The target offers the binder a largely acidic surface: glutamates and aspartates cluster on a short helical stretch and the nearby loops, with a lysine on a neighbouring strand. The target is a carboxypeptidase regulatory-like domain-containing protein from Xanthocytophaga, and the binder is a 74-residue miniprotein. Every structure here is modelled and every outcome computed; no laboratory measurement of binding supports them.

Target sequence: MKKAALGLLILTLLSFAFTTPKQITTTALRVTVLDDAGNIQEGAKVTLYKTQEDFEKEQNPVSAAQTTSNKGFVIFRSLEPKIYYVAVSKGDLDNSGGSTQTQELKSGAVNKVNIIIE

Starting binder sequence: SEVEEALAFVKKAKKISKTPREFKVLVKPYVRARGDRAEDKDNPDGTKSYEIRFPNSKARINANLNSDSISVLD

Predicted starting complex, target first:
Amino acid sequence: MKKAALGLLILTLLSFAFTTPKQITTTALRVTVLDDAGNIQEGAKVTLYKTQEDFEKEQNPVSAAQTTSNKGFVIFRSLEPKIYYVAVSKGDLDNSGGSTQTQELKSGAVNKVNIIIE
Amino acid sequence: SEVEEALAFVKKAKKISKTPREFKVLVKPYVRARGDRAEDKDNPDGTKSYEIRFPNSKARINANLNSDSISVLD
Repeated sequence: MKKAALGLLILTLLSFAFTTPKQITTTALRVTVLDDAGNIQEGAKVTLYKTQEDFEKEQNPVSAAQTTSNKGFVIFRSLEPKIYYVAVSKGDLDNSGGSTQTQELKSGAVNKVNIIIE
Repeated sequence: SEVEEALAFVKKAKKISKTPREFKVLVKPYVRARGDRAEDKDNPDGTKSYEIRFPNSKARINANLNSDSISVLD
């Protein structure tokens, strides 16, 4: 086998790796859940809604609810650059008396919000 | 009793609420002011409930969020 043919094969594989398209959208939302003392909350159920109506009626979530990890957050991917509505609960704590919506999400970014449950 | 008082309030909140979210917004401050607890529950049939627990009773009030059903469980 010629050394030039092996070099071309390696370059082709590297080009393919570098040109592999992103399979996810670039607009994402990270939701961190805190209690009213500022402690992160593992095991909180987080549901995202696209509209105020769906949020108020607890219907048609963007995706299945996610549960926060030991780092206290979840990530929703493949979102649009708009305002979303967030419902969080853990045991008898929820965000019904606090923040329930995001800012308009920045396209091409991982947007971050903190939601306090009490 | 504390359970009977809470049940009467929950029934009123159900009647005046237009949405599940509005119902929970009315009920949560009421139960907290009394020292009770309320929690979201997922039901086996795919519906959701808001369940109230009392510190000195085994009774629970279960209000279905997707229907008008309200029950008392022990």

In the starting model, the binder's helix 2 brings Arg21, Lys24, Lys28 and Arg32 to this surface. Arg21 and Lys24 pair with target Glu58, and Lys28 pairs with target Asp94. On strand 1, binder Arg37 meets target Asp92 and binder Asp42 meets target Lys45. This design is the first reference. Each variant is compared with the reference of the moment and replaces it only if predicted to bind better.

## Variant 1: Asp40Tyr

Problem: Binder Asp40 sits on strand 1. Tell me whether Asp40Tyr affects how the binder binds the target.

Solution: It seems to: binding is predicted to weaken, so the reference stays. Asp40 lies near target Glu58 and Asp94, all three negatively charged. Tyr removes that repulsion, yet the variant's interface cannot be modelled with confidence. The contacts do not explain the loss; tyrosine's greater bulk may be a poor fit here.

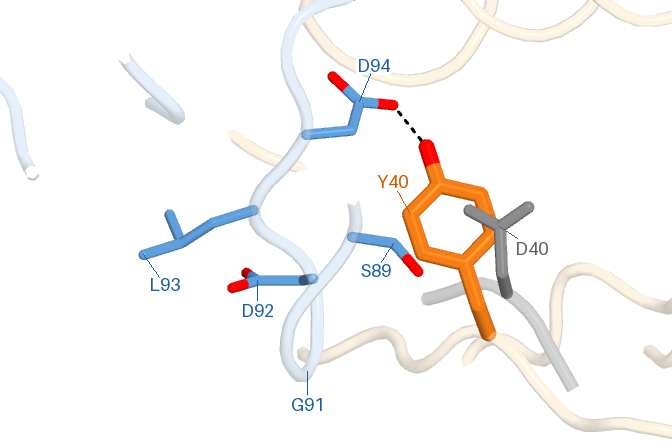
Close-up of Asp40Tyr, with the old side chain in gray, the new one in orange and target residues, including Gly91, Asp92 and Asp94, in blue. Each close-up shows one of several predicted models, with close polar atoms joined by dashes; a bond that most other predictions lack is treated as absent in the text.

## Variant 2: Arg21Leu

Problem: Arg21 is on the binder's helix 2. Is the Arg21Leu variant a stronger binder than the reference?

Solution: No, it is predicted to be weaker, and the reference is kept. Arg21 forms a salt bridge with target Glu58, its side chain hydrogen-bonds to the backbone of Phe55, and it packs against Phe55, Glu56 and Glu58. The variant's own contacts are too uncertain to read. Still, leucine has no charge or polar group with which to replace the salt bridge or that side-chain hydrogen bond, which probably accounts for the loss.

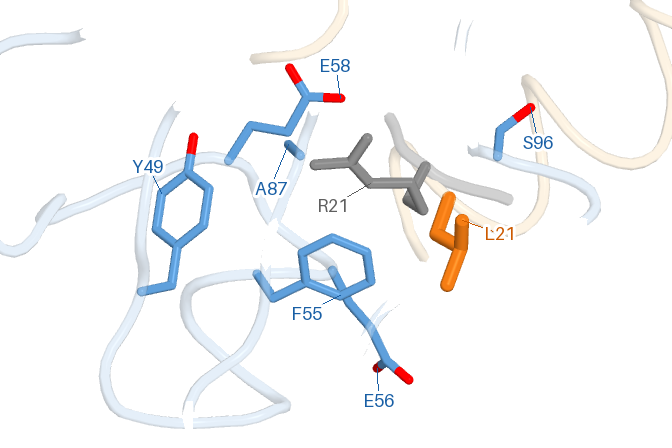
Close-up of Arg21Leu, with target residues including Phe55, Glu56 and Glu58.

## Variant 3: Lys14Arg

Problem: Lys14 is on helix 1 of the binder. Would one anticipate the Lys14Arg variant to bind the target less well than the reference?

Solution: No; better binding is predicted, and Arg14 is carried forward. Neither side chain holds a steady contact with the target, and both are positively charged. Elsewhere, binder Lys48 gains a hydrogen bond to target Tyr49, while Pro20 loses packing on Glu58 and Arg37 loses packing on Asp92. These mixed changes do not explain the gain.

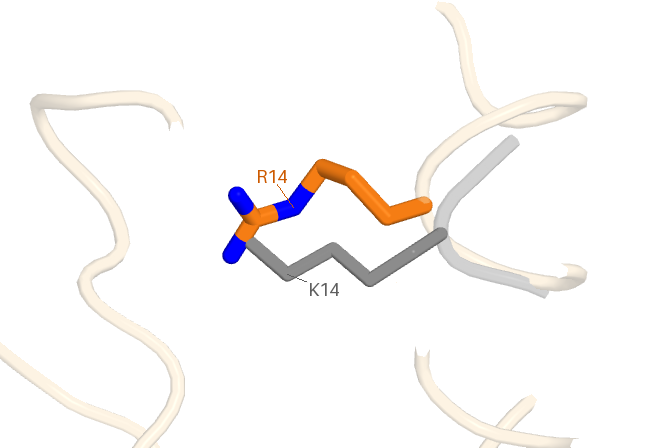
Close-up of Lys14Arg, where no target residue is near enough to be drawn.

## Variant 4: Arg37Thr

Problem: Arg37 is on strand 1 of the binder. Is Arg37Thr likely to make the binder stickier toward the target?

Solution: No, stickiness is predicted to be about unchanged, so Arg37 remains in the reference. In the current model Arg37 only grazes target Asp92, and Thr37 does much the same. With so little contact at stake, the smaller, uncharged side chain probably costs little in this background.

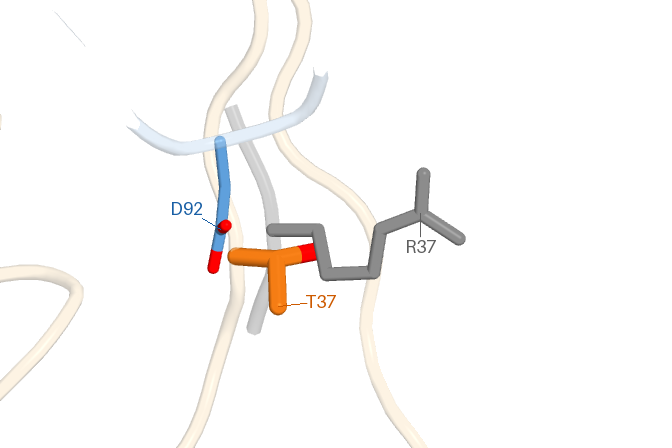
Close-up of Arg37Thr beside target Asp92.

## Variant 5: Asp42Gln

Problem: Asp42 is also on strand 1. Tell me whether Asp42Gln affects how the binder binds the target.

Solution: It doesn't appear to: predicted binding is about the same, and Asp42 stays. Asp42 forms a salt bridge with target Lys45; neutral Gln42 has no steady contact. Meanwhile, binder Lys48 gains a salt bridge with target Glu58. The Asp42 pairing may simply contribute little to predicted binding.

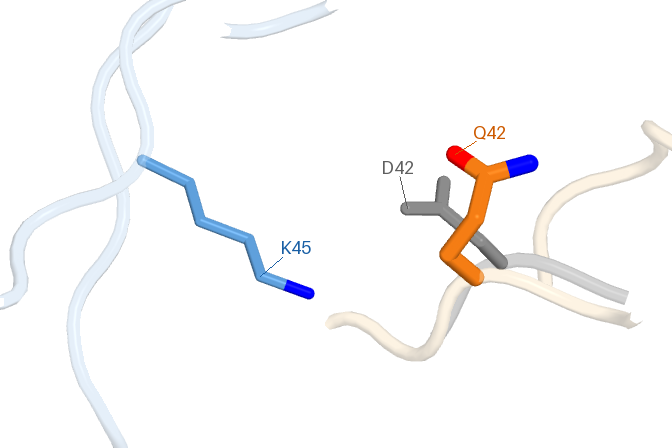
Close-up of Asp42Gln near target Lys45.

## Variant 6: Lys24Arg

Problem: Lys24 is on helix 2. Is the Lys24Arg variant a stronger binder than the reference?

Solution: No, the prediction is weaker binding, and Lys24 is retained. Lys24 makes a salt bridge with target Glu58. Arginine keeps the positive charge, but the model does not settle on a reliable interface for the variant. Charge alone therefore does not account for the result, though arginine's larger head group may suit this spot less well.

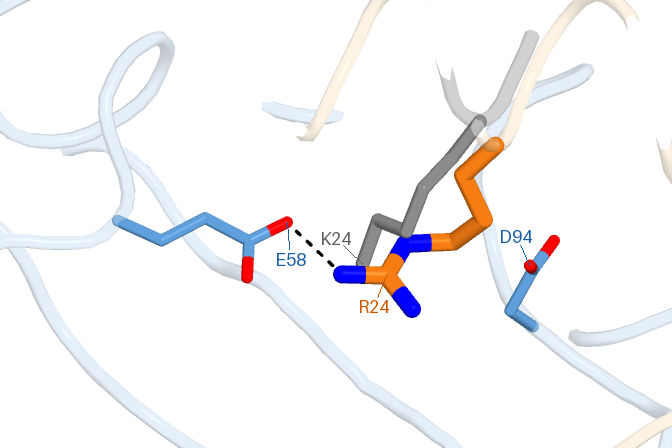
Close-up of Lys24Arg with target residues Glu58 and Asp94.

## Variant 7: Ala63Val

Problem: Ala63 is on strand 3 of the binder. Would one anticipate the Ala63Val variant to bind the target less well than the reference?

Solution: Yes, weaker binding is predicted, and the reference does not change. Neither alanine nor valine makes a steady contact with the target, and no other contact is seen to shift. The contacts leave this loss unexplained; any effect of valine's extra bulk would have to be indirect.

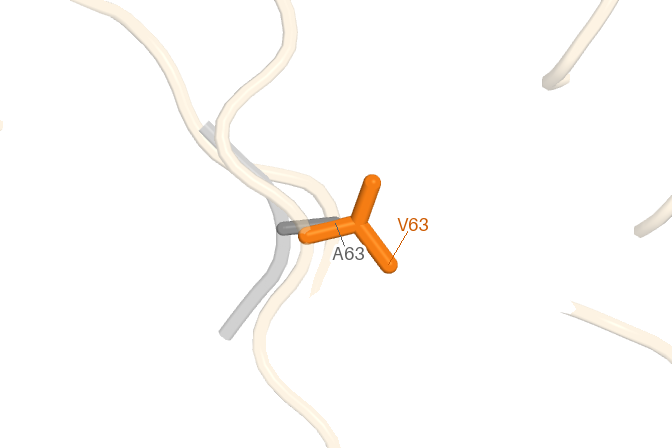
Close-up of Ala63Val, with no target residue near enough to be drawn.

## Variant 8: Lys28His

Problem: Lys28 is on helix 2. Is Lys28His likely to make the binder stickier toward the target?

Solution: No, it is predicted to be less sticky, so Lys28 stays. Lys28 packs against target Asp94, forms a salt bridge with it, and hydrogen-bonds through its side chain to the backbone of Glu118. No dependable contacts can be assigned to His28. Histidine is shorter and often uncharged, so it is probably a weaker partner for Asp94.

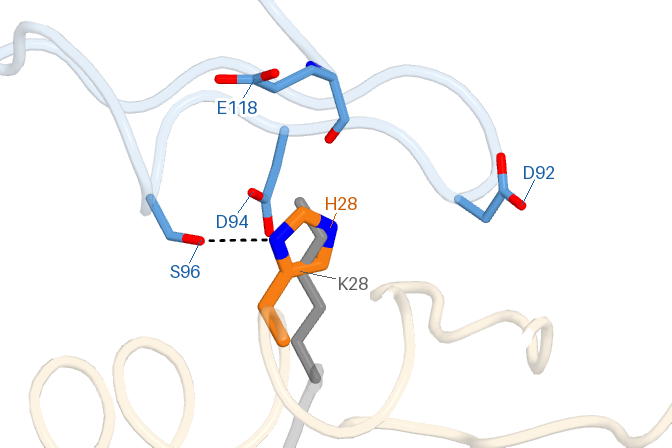
Close-up of Lys28His with target residues Asp92, Asp94, Ser96 and Glu118.

## Variant 9: Pro29Glu

Problem: Pro29 is the next residue on helix 2. Tell me whether Pro29Glu affects how the binder binds the target.

Solution: It seems to: binding is predicted to improve by a large margin, and Glu29 joins Arg14 in the reference. Position 29 has no steady target contact before or after. Elsewhere, Thr19 gains a side-chain hydrogen bond to the backbone of target Glu56, and Pro20 packs on Glu58. Lys48 loses its hydrogen bond to Tyr49, and Asp40 is no longer close to like-charged Asp94. Easing that repulsion may help, but these shifts do not clearly explain so large a gain.

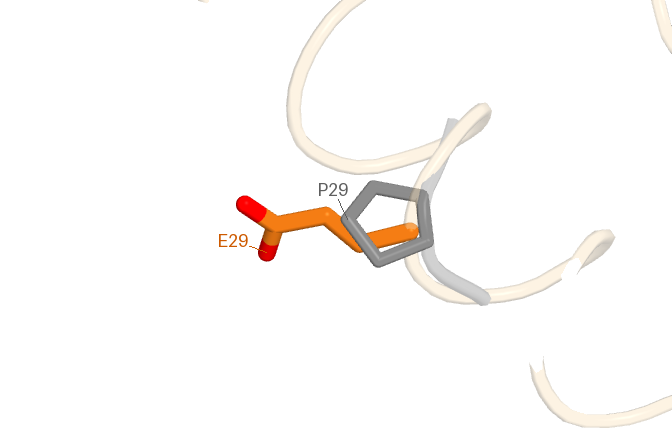
Close-up of Pro29Glu, with no target residue near enough to be drawn.

## Variant 10: Asp42Glu

Problem: Strand 1 position 42 is revisited, this time keeping its negative charge. Is the Asp42Glu variant a stronger binder than the reference?

Solution: No, the two are predicted to be about equivalent, and Asp42 remains. Asp42's salt bridge with target Lys45 disappears, and the longer Glu42 finds no steady contact. As with Asp42Gln, losing this pairing leaves the prediction almost level, which suggests that it matters little.

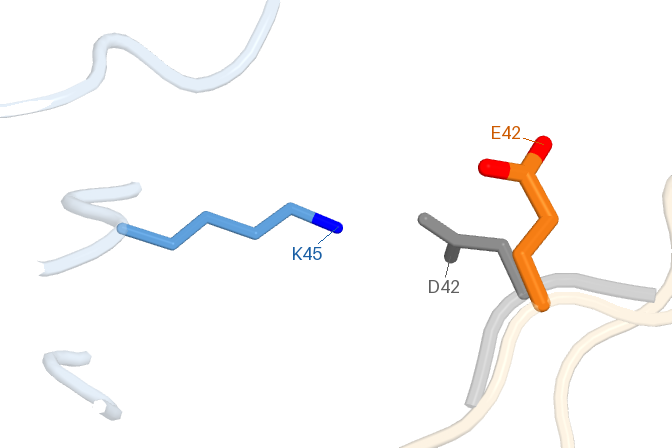
Close-up of Asp42Glu near target Lys45.

## Variant 11: Arg21Leu, in the new reference

Problem: The helix 2 substitution Arg21Leu returns, now alongside Arg14 and Glu29. Would one anticipate this variant to bind the target less well than the reference?

Solution: Yes, much weaker binding is predicted, and Arg21 is kept. Arg21 again has its salt bridge with target Glu58, its side-chain hydrogen bond to the Phe55 backbone, and its packing across Phe55, Glu56 and Glu58. Leu21 again yields no trustworthy interface. The likely reason is also the same: a nonpolar side chain cannot satisfy this acidic, polar site.

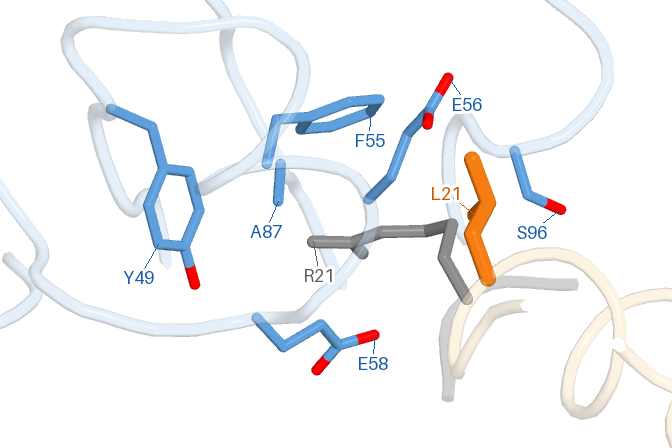
Close-up of Arg21Leu in the updated reference, with target residues including Phe55, Glu56 and Glu58.

## Variant 12: Ala38Val

Problem: Ala38 is on strand 1, next to Arg37. Is Ala38Val likely to make the binder stickier toward the target?

Solution: No, it is predicted to be far less sticky, and Ala38 stays. Alanine lightly touches target Gly91 and Asp92, whereas Val38 packs against Asp92. Lys24 gains packing on Glu58, and Asn66 a hydrogen bond to the Glu58 backbone. Against that, Thr19 loses its hydrogen bond to the Glu56 backbone, Pro20 its packing on Glu58, and Glu39 its packing on Gly91. The bulkier, nonpolar valine may disturb this close approach.

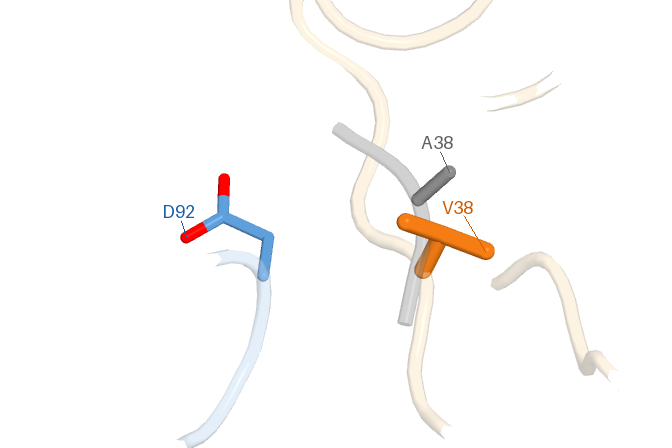
Close-up of Ala38Val beside target Asp92.

## Variant 13: Thr19Val

Problem: Thr19 is in the loop just before helix 2. Tell me whether Thr19Val affects how the binder binds the target.

Solution: It seems to: binding is predicted to weaken, so Thr19 is retained. Thr19 packs on target Glu56 and hydrogen-bonds both to that residue's backbone and to its side chain. Val19 keeps the packing but neither hydrogen bond. Valine is similar in size but lacks the hydroxyl, so lost polarity is the likely cause.

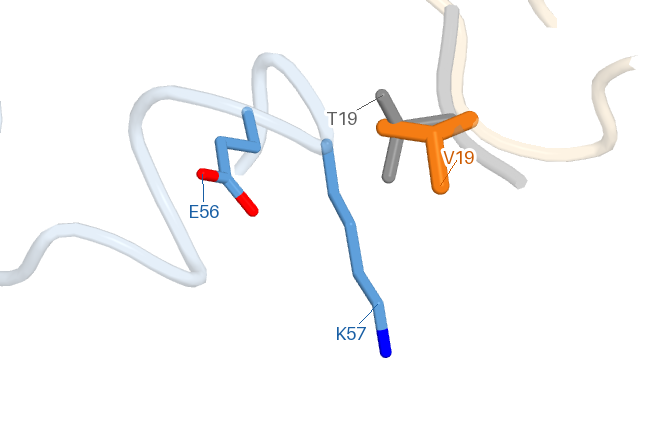
Close-up of Thr19Val with target residues Glu56 and Lys57.

## Variant 14: Tyr30His and Asp36Ser

Problem: Two substitutions arrive together: Tyr30His on helix 2 and Asp36Ser in the loop before strand 1. Is this variant a stronger binder than the reference?

Solution: Yes, it is predicted to be stronger, and both changes are carried forward. Neither position steadily contacts the target before or after. Binder Arg53 gains a salt bridge with target Asp92, while Pro20 loses packing on Glu58. The new charge pairing may help, but the pair was not separated, so neither substitution can claim the credit.

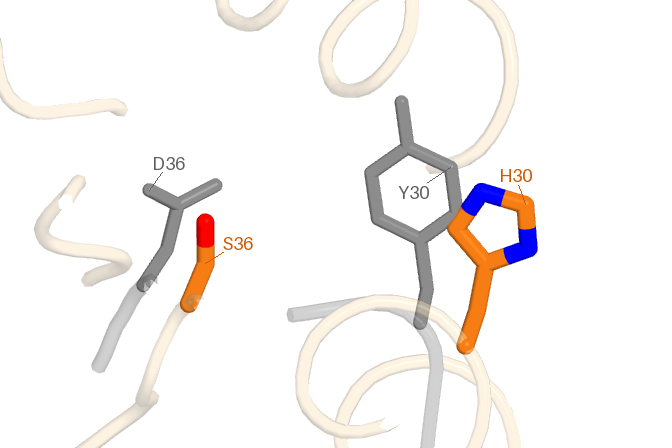
Close-up of Tyr30His and Asp36Ser, with no target residue near enough to be drawn.

## Variant 15: Arg37Lys and Ala38His

Problem: Two neighbours on strand 1 change together, Arg37Lys and Ala38His. Would one anticipate this variant to bind the target less well than the reference?

Solution: Yes, much weaker binding is predicted, and both original residues stay. Lys37 preserves Arg37's packing and salt bridge with target Asp92. His38 packs on Asp92 and hydrogen-bonds to its backbone, where Ala38 made only light contact. Yet Thr19 loses its hydrogen bond to the Glu56 backbone, Glu39 loses packing on Gly91 and Asp92, and Asp40 now sits near like-charged Glu58, though it packs on Ser89. Those losses may outweigh the local gains, but the blame cannot be divided between the two substitutions.

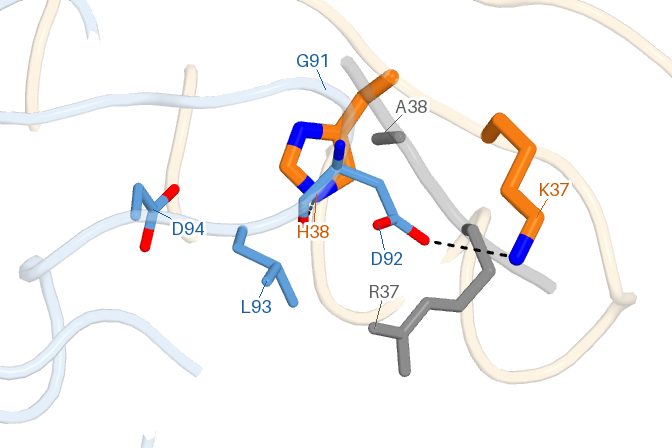
Close-up of Arg37Lys and Ala38His with target residues Gly91, Asp92, Leu93 and Asp94.

## Variant 16: Arg37Asp

Problem: Arg37 on strand 1 is changed alone, to an acidic residue. Is Arg37Asp likely to make the binder stickier toward the target?

Solution: No, it is predicted to be far less sticky, and Arg37 remains. Arg37 packs on target Asp92 and forms a salt bridge with it; Asp37 still packs there but brings a matching negative charge. Lys28 also loses its hydrogen bond to Ser96, and Glu39 its packing on Asp92, while Asp40 comes near like-charged Asp94. Replacing attraction with repulsion is the probable reason.

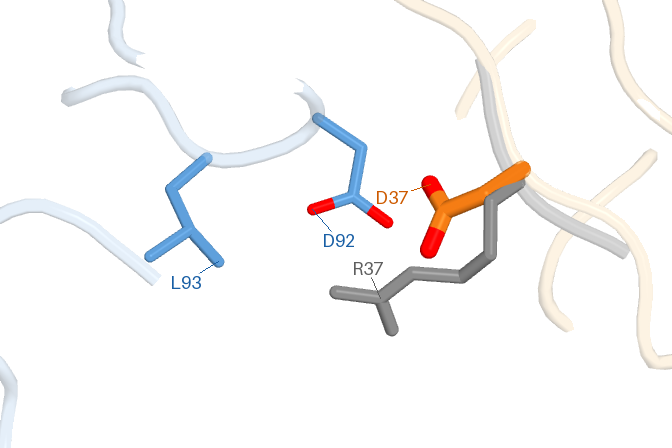
Close-up of Arg37Asp with target residues Asp92 and Leu93.

## The final design

The best design overall is the reference after variant 14, carrying Lys14Arg, Pro29Glu, Tyr30His and Asp36Ser. It is predicted to bind far better than the starting design, and its interface is modelled with confidence.

Final binder sequence: SEVEEALAFVKKARKISKTPREFKVLVKEHVRARGSRAEDKDNPDGTKSYEIRFPNSKARINANLNSDSISVLD

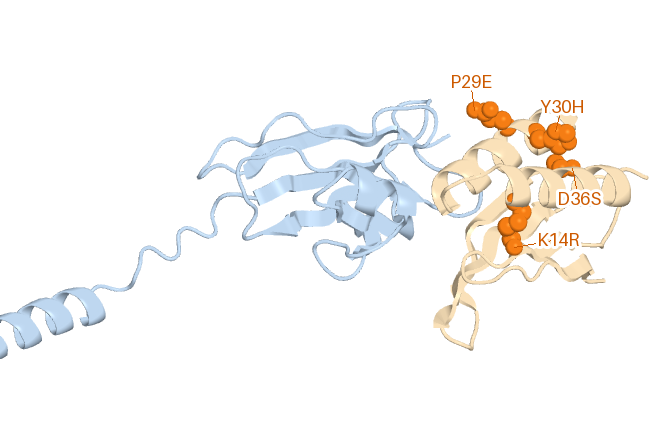
The whole final complex, with the target in pale blue, the binder in pale orange and the side chains that differ from the start shown as orange spheres.

## What this target wants from a binder

The predictions favor a basic helix 2 facing the target's acidic surface. Arg21 matters in both backgrounds tested: it needs a positive, polar side chain, and leucine is to be avoided. Lysine is preferred at 24, where even arginine is predicted to do worse, and at 28, where histidine does. Position 19 favors a small side chain that can hydrogen-bond to Glu56, not merely fill space.

On strand 1, position 37 should not be acidic opposite Asp92. Threonine was tolerated there when Arg37 made little contact, but that was not retested once the salt bridge had formed. Position 38 favors alanine over valine; histidine is doubtful, having been tried only together with Arg37Lys. Tyrosine is disfavored at 40, while 42 tolerates glutamine or glutamate. Arg32 and Arg53 also contact the acidic surface in the final model, but neither was varied.

Finally, every substitution carried forward lies at a position without steady target contact, so residues away from the interface deserve attention too. They can also do harm, as Ala63Val is predicted to. The contacts do not fully explain these effects, and the shares of Tyr30His and Asp36Ser remain unknown.